Q: Which surface does the nanobody cover on this target, a DNA-binding helix-turn-helix protein from [Clostridium] leptum?

Target sequence: MKNLFGAILQELRKDHKITQKDLADILGVTSKTISNYETGSQFPDLLIIIKLAEYFDVNMDYLGGRTRISSKWETIEKGLEVNNLNLNLDDLLTLDNEDKKLIISFIKRLRKQKSYPQKNKNSI

Starting nanobody: QVQLQESGGGLVQPGGSLRLSCAASGTNVRLHNMGWYRQAPGKERELVASITSKGRTLYAESVEGRFTISRDNVKNTLYLQMNSLKPEDTAMYYCRDFNTDSWGQGTQVTVSS

Predicted structure:
């Protein structure tokens, strides 16, 4: 049975370079149980999900597949403040759609200028 | 080459404390995922504490509340503070840098009366 949690868990685990056994050791379960979580044949209880979200530093909605934004809201706000942007999320959310599009286009331009890693743009 | 050197193991009575150190060379551990494993006689090596590049920690239930993993970026060193030690904590303890897939040679911790 497919689920978004299982795929997201596997991605997070691989990105952190730990094995299913490593995660099993920490969570007090078997490697088979971790495999079952990742394939979707078994689902962990809420407390295990909360531990995983805290460890991988992702919000619960990301871990459940409801959003593509993995950062916690507190981390996002702190990051904006520390960078002296003096911006809060309420200011962004109250913008109309045209102003939001402008911000998005600005972000895309900056990412190109600073040579952030990109998917192959020339792939046809 | 990346090298990890553990120290701080020894013999201690139940209820005692030890602080393990893992000094790294050949790499900077500041933004690495790292962990402490242990291997008791006749058992498989197991991960007991982990710290992520962002400083998030996770502990096996058997050690949670007693062990604390930490990192000193100035000294390039990983630590494991072990309090309220029990005979079942007796094992060889290894540090690992997940990003470089490097292991130390281990330090023995023995908890006995």
């Amino acid at each position: 049975m497919k689920n978004l949690f299982g795929a997201i868990l596997q991605e997070l685990r691989k990105d952190h370079k730990i094995t299913q056994k490593d995660l099993a050791d920490i969570l007090g379960v078997t490697s088979k149980t971790i495999s079952n979580y990742e394939t979707g044949s078994q689902f962990p209880d809420l407390l295990i999900i909360i531990k995983l979200a805290e460890y991988f530093d992702v919000n619960m909605d990301y871990l459940g597949g409801r959003t593509r934004i993995s950062s916690k809201w507190e981390t996002i706000e702190k990051g904006l403040e520390v960078n002296n942007l003096n911006l809060n999320l309420d200011d962004l959310l109250t913008l109309d759609n045209e102003d939001k599009k402008l911000i998005i286009s600005f972000i895309k331009r900056l990412r190109k200028q600073k040579s952030y890693p990109q998917k192959n743009k020339n792939s046809i | 080459q990346v090298q990890l050197q553990e120290s701080g193991g020894g013999l201690v009575q139940p209820g005692g404390s030890l602080r393990l150190s893992c000094a790294a060379s050949g790499t900077n551990v500041r933004l690495h995922n790292m962990g402490w494993y242990r291997q008791a006689p006749g058992k498989e090596r197991e991960l007991v504490a982990s710290i992520t590049s962002k400083g998030r920690t996770l502990y096996a239930e058997s050690v949670e509340g007693r062990f604390t993993i930490s990192r000193d970026n100035v000294k390039n060193t990983l630590y494991l503070q072990m309090n309220s030690l029990k005979p079942e904590d007796t094992a060889m303890y290894y540090c690992r840098d997940f990003n470089t897939d490097s292991w130390g040679q281990g330090t023995q911790v023995t908890v006995s009366s």

A: It covers a largely helical patch. The target's His16, Ile18, Ile26 and Tyr55 offer packing surfaces among the charged Lys21, Asp22, Asp25, Glu54 and Asp57. The binder meets them with its framework as well as its CDR loops. All structures and effects here are computed, not measured. Numbering is sequential along each chain, and each step mutates the incumbent, the best binder so far.

Q: What happens with Ser50 to Ala and Thr57 to Ser, both in CDR2?

A: Predicted binding is essentially unchanged, so the starting design stays. Ala50 gives up serine's hydrogen bond to the target's Tyr55 but still packs against it, suggesting that bond is dispensable. Binder position 57 only grazes Tyr55 either way. Elsewhere, the binder's Ala60 gains contact with target Ile26, while its Lys54 stops packing against target Asp57.

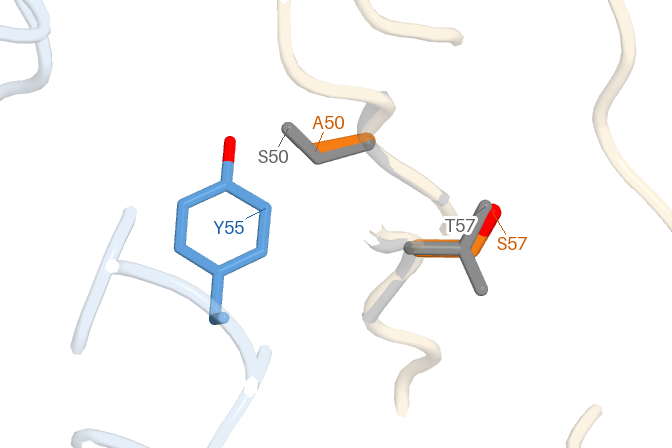
Ser50 to Ala and Thr57 to Ser with target Tyr55, showing old side chains in gray, new ones in orange and target residues in blue. In every panel, a dashed line is a polar contact in that particular model; a bond that most other predictions lack is treated as absent in the text.

Q: And Asn33 to Leu in CDR1, with Thr57 to Trp?

A: The pair is predicted to weaken binding sharply, leaving no reliable pose. Asn33 hydrogen-bonds to the backbone of the target's His16, which leucine's side chain cannot do. Tryptophan also adds considerable bulk at the interface edge. Either could be responsible.

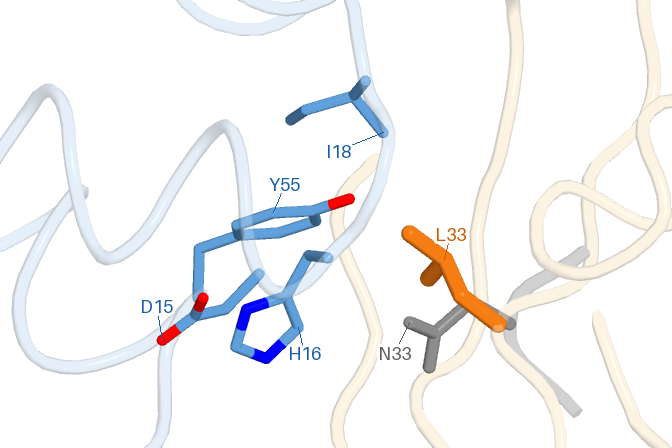
Asn33 to Leu with target Asp15, His16, Ile18 and Tyr55.

Q: What about Arg56 to Gly in CDR2 and Phe98 to Arg in CDR3?

A: This is a large predicted loss, without a convincing complex. Arg56 forms a salt bridge with the target's Glu54 and lies against its Tyr55 and Asp57; glycine has no side chain to do so. Phe98 covers target Ile18, a nonpolar partner probably ill suited to arginine's charge.

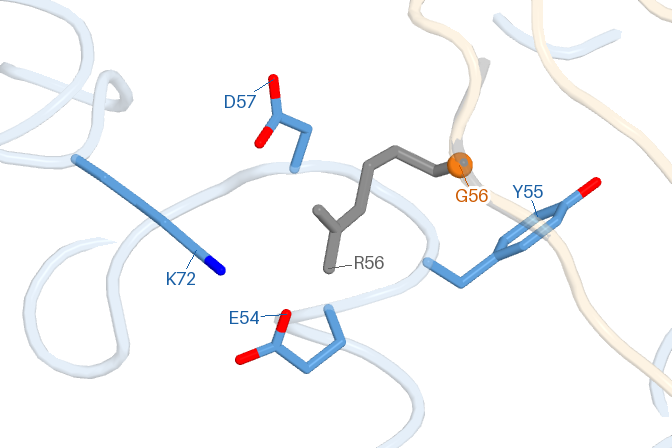
Arg56 to Gly, laid onto the earlier design's pose, with target Glu54, Tyr55, Asp57 and Lys72.

Q: How do Thr57 to Ser and Phe98 to Thr fare?

A: They underperform badly in silico, and the binder cannot be placed with confidence. Ser57 was part of the neutral first step, so suspicion falls on Thr98, which is probably too small and polar to replace a ring against the target's Ile18.

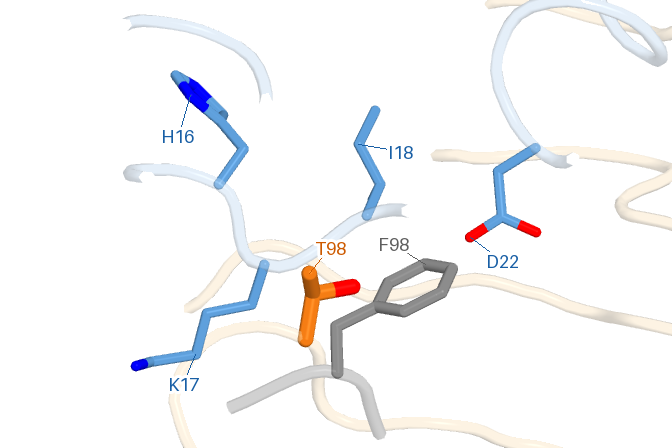
Phe98 to Thr with target His16, Lys17, Ile18 and Asp22.

Q: What of Ser50 to Ala with Leu58 to Met in CDR2?

A: This is a predicted gain and becomes the incumbent. Ala50 again packs against the target's Tyr55 without the hydrogen bond, and the shifts at binder Ala60 and Lys54 recur. Met58 touches target Ile26 and Tyr55, as leucine does. Its flexible, unbranched chain may fit between them better, though it is not tested alone.

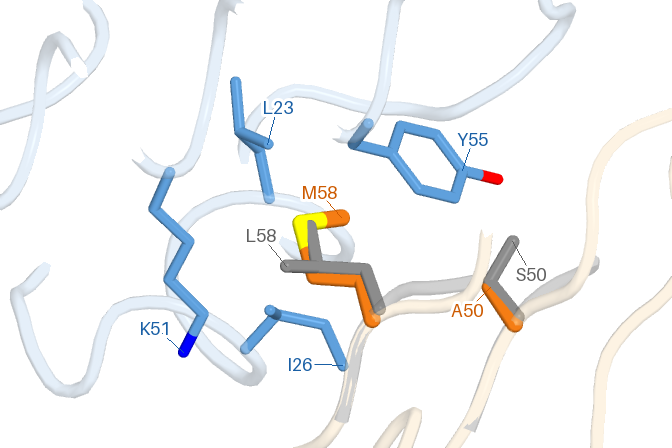
Leu58 to Met and Ser50 to Ala with target Leu23, Ile26, Lys51 and Tyr55.

Q: Suppose Arg56 goes to Gly and Met58 back to Leu?

A: A much weaker binder is expected, with no dependable pose. In this incumbent, Arg56 pairs its charge with the target's Asp57 and packs against its Tyr55. Leucine at 58 supports a pose in the starting design, so removing the arginine is the likelier cause.

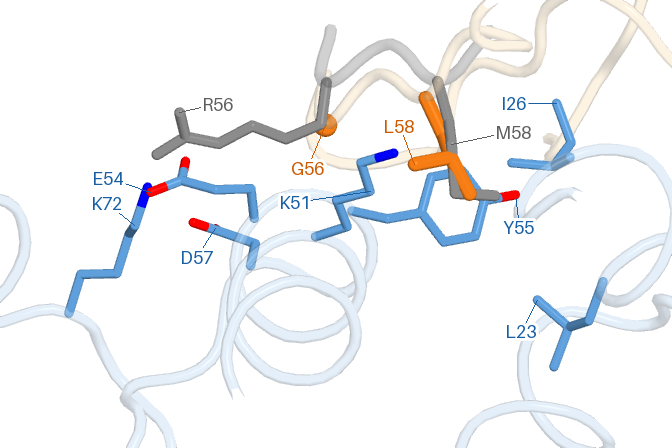
Met58 to Leu and Arg56 to Gly with target Leu23, Ile26, Lys51, Glu54, Tyr55, Asp57 and Lys72.

Q: What do Met58 to Trp and Tyr59 to Ile do in CDR2?

A: They are predicted to weaken binding greatly, and no clear pose emerges. Rigid tryptophan may not fit where methionine rests against the target's Ile26 and Tyr55. Tyr59 only brushes target Ile26 and Lys51, but a branched isoleucine could disturb the binder's backbone there.

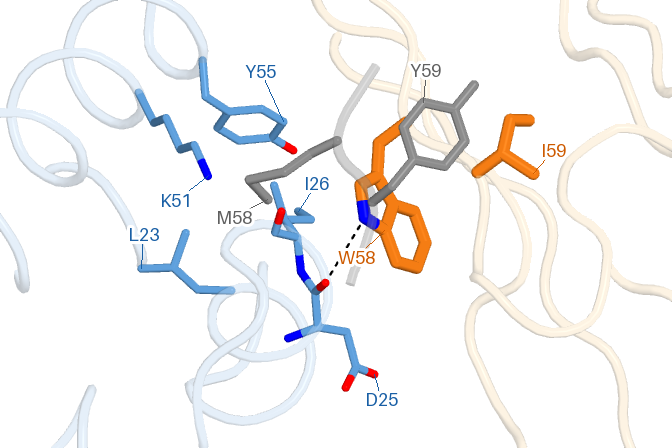
Met58 to Trp and Tyr59 to Ile with target Leu23, Asp25, Ile26, Lys51 and Tyr55.

Q: And Tyr59 to Phe with Phe98 to Leu?

A: The predicted loss is large, and the pose becomes uncertain. Position 59 sheds only a hydroxyl, whereas Phe98 packs against the target's Lys17 and Ile18. Leucine stays hydrophobic but may cover them less well than a broad ring.

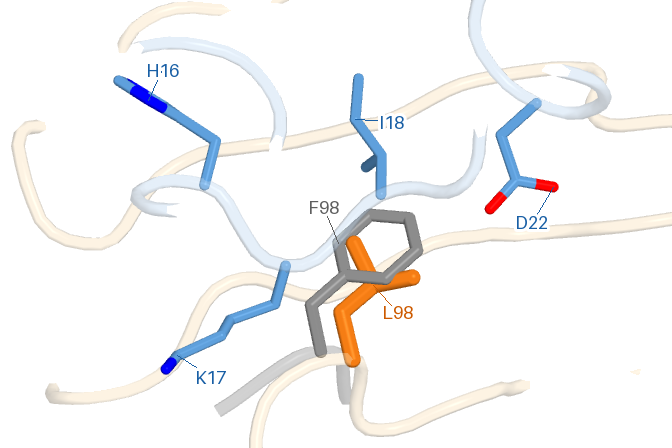
Phe98 to Leu with target His16, Lys17, Ile18 and Asp22.

Q: How about Tyr59 to Gln and Phe98 to Glu?

A: This variant underperforms by a wide margin in silico, with no trustworthy placement. Glutamate would put a negative charge beside the target's nonpolar Ile18 and near its acidic Asp22, plausibly a poor match. The contribution of Gln59 cannot be separated.

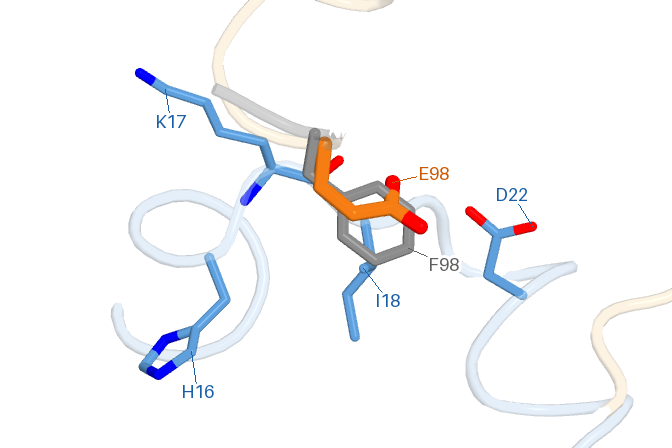
Phe98 to Glu, laid onto the earlier design's pose, with target His16, Lys17, Ile18 and Asp22.

Q: What follows from Ala50 to Leu and Arg56 to Glu?

A: Predicted binding weakens severely, and the complex is no longer well defined. Leucine may crowd the target's Tyr55, where alanine fits. Glu56 might suit the nearby target Lys72, but it replaces a salt bridge to target Asp57 with likely repulsion.

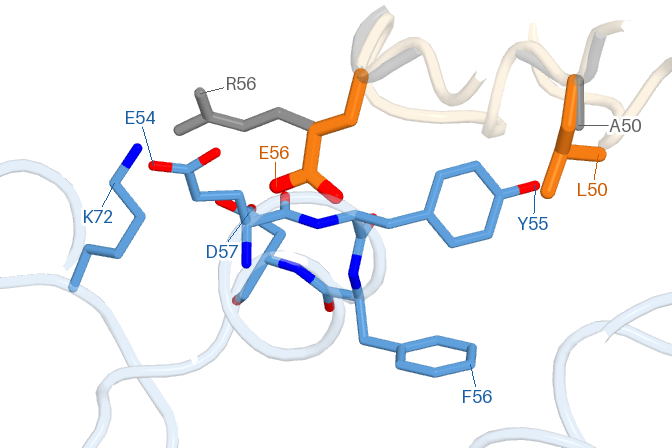
Arg56 to Glu and Ala50 to Leu, laid onto the earlier design's pose, with target Glu54, Tyr55, Phe56, Asp57 and Lys72.

Q: What about Arg30 to Lys in CDR1, with Tyr59 to Leu?

A: The pair outperforms the incumbent in silico and replaces it. Neither residue at 30 holds a steady contact with the target. Where Tyr59 only skims the surface, Leu59 makes a backbone hydrogen bond to target Lys51. Since this bond does not use leucine's side chain, any benefit may come from how the segment settles.

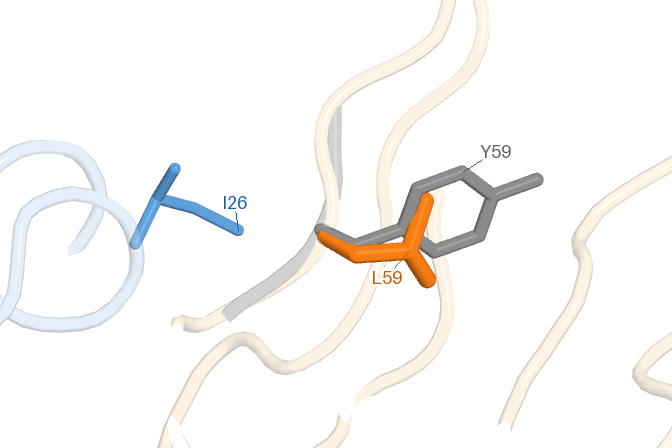
Tyr59 to Leu with target Ile26.

Q: And returning Met58 to Leu and Leu59 to Tyr?

A: That is a large predicted loss, although a pose remains. Leu58 touches the same target residues as methionine: Ile26, Lys51 and Tyr55. Tyr59 loses the backbone bond to Lys51, while binder Phe98 gains contact with target Lys17. These modest changes do not readily explain so steep a drop.

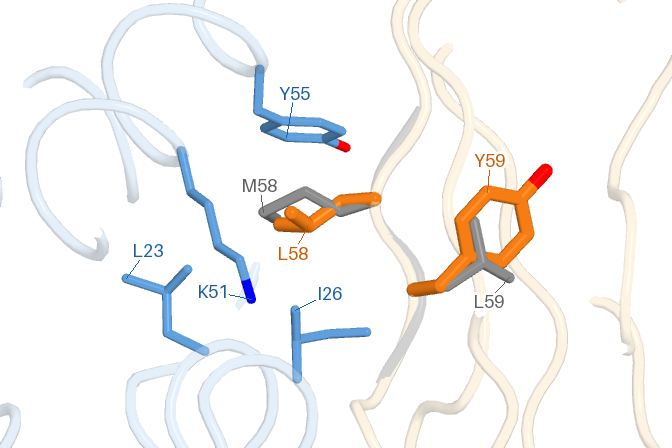
Met58 to Leu and Leu59 to Tyr with target Leu23, Ile26, Lys51 and Tyr55.

Q: What comes of Asn33 to Asp, with Asn99 to Phe in CDR3?

A: A stronger binder is expected, and both mutations carry forward. In the outgoing incumbent, the two asparagines hardly reach the target. Asp33 now hydrogen-bonds to target His16, a natural partner for a carboxylate, and Phe99 lays its ring against target His16 and Lys17. Either or both may outweigh the loss of a salt bridge from binder Arg56 to target Glu54.

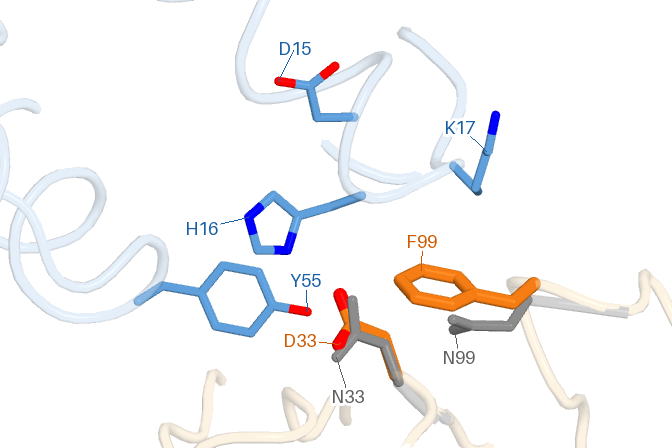
Asn99 to Phe and Asn33 to Asp with target Asp15, His16, Lys17 and Tyr55.

Q: How do Leu59 to Tyr and Phe98 to Leu fare here?

A: They are predicted to weaken binding, so the incumbent stays. Leu98 still meets the target's Ile18, perhaps less fully than phenylalanine. This time Tyr59 makes the backbone bond to target Lys51, which the incumbent's Leu59 lacks. That bond is therefore neither specific to leucine nor enough to ensure a gain.

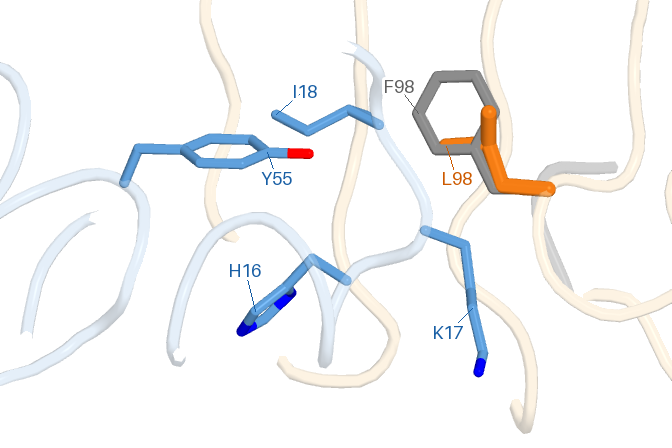
Phe98 to Leu with target His16, Lys17, Ile18 and Tyr55.

Q: And His32 to Asn in CDR1, with Thr57 to Ser?

A: The variant ties with the incumbent in silico and is not kept. Position 32 has no lasting target contact, and serine, like threonine, only grazes target Tyr55, so little changes at the interface.

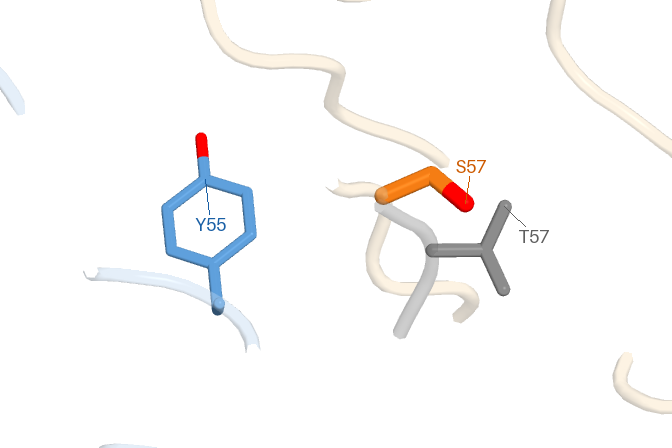
Thr57 to Ser with target Tyr55.

Q: What about Leu31 to Met and His32 to Asn?

A: There is no clear predicted gain or loss, and the incumbent stands. Neither CDR1 position engages the target before or after. The binder's Arg56 regains its salt bridge to target Glu54 without evident benefit.

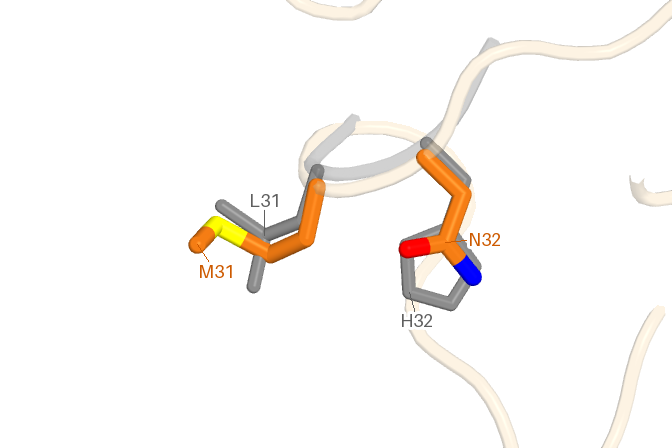
Leu31 to Met and His32 to Asn, with no target residue close enough to draw.

Q: What do Gly55 to Asn in CDR2 and Thr100 to Ser in CDR3 do?

A: Predicted binding stays level, so neither is adopted. Both binder positions lack steady target contacts with either residue, which probably explains the tolerance.

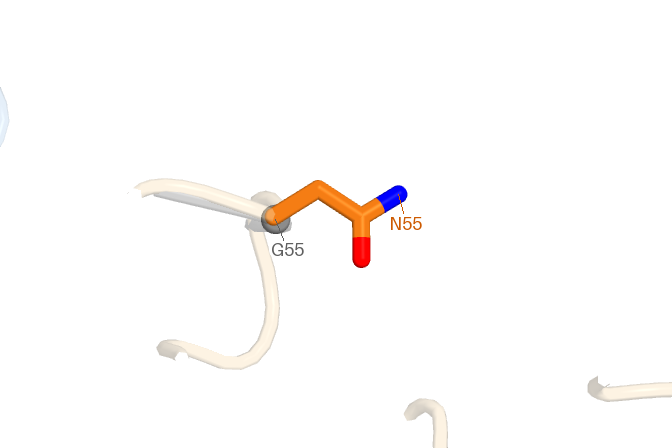
Gly55 to Asn, with no target residue close enough to draw.

Q: And Asp33 to Gly with Ala50 to Phe?

A: They underperform heavily in silico, leaving no credible pose. Glycine removes the side chain that hydrogen-bonds to the target's His16, and phenylalanine may collide with target Tyr55. As with Leu50, crowding is plausible, but the accompanying mutation prevents a firm verdict.

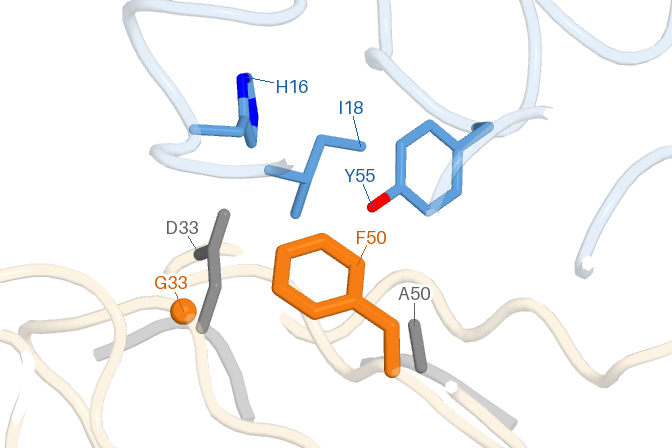
Ala50 to Phe and Asp33 to Gly with target His16, Ile18 and Tyr55.

Q: Which design comes out best overall?

A: The one combining Arg30 to Lys, Asn33 to Asp, Ser50 to Ala, Leu58 to Met, Tyr59 to Leu and Asn99 to Phe. It is expected to be a much stronger binder than the start, with moderate confidence in its modelled interface.

Its sequence: QVQLQESGGGLVQPGGSLRLSCAASGTNVKLHDMGWYRQAPGKERELVAAITSKGRTMLAESVEGRFTISRDNVKNTLYLQMNSLKPEDTAMYYCRDFFTDSWGQGTQVTVSS

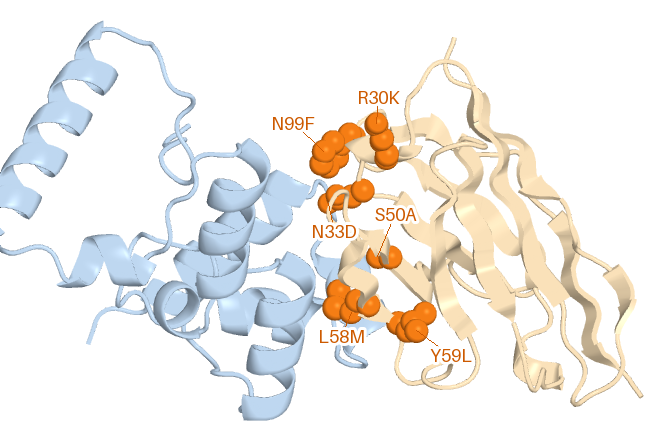
The whole final complex, with the target pale blue, the binder pale orange and side chains that differ from the start as orange spheres.

Q: What does this target want from a binder?

A: The predictions favor hydrophobic packing surrounded by complementary polar groups, though paired mutations make individual preferences tentative. On the binder, that means Phe98 against target Ile18, Phe99 against target His16 and Lys17, and a hydrogen-bonding side chain such as Asp33 facing His16. Around the target's Tyr55 and Ile26, they favor a small residue at binder position 50 and a flexible methionine at 58, with leucine beside it at 59.

Positive charges suit the acidic spots: binder Lys54 and Arg56 pair with target Asp57, and binder Arg96 with target Asp22. The binder's framework residues Tyr37 and Glu44 through Leu47 cover target Lys21, Asp22, Asp25 and Ile26, but no step tests them. Binder positions 31, 32, 55, 57 and 100 tolerate the modest substitutions tried.

The predictions argue against replacing Phe98, removing or reversing the charge of Arg56, placing leucine or glycine at 33, and adding large side chains at 50, 57 or 58.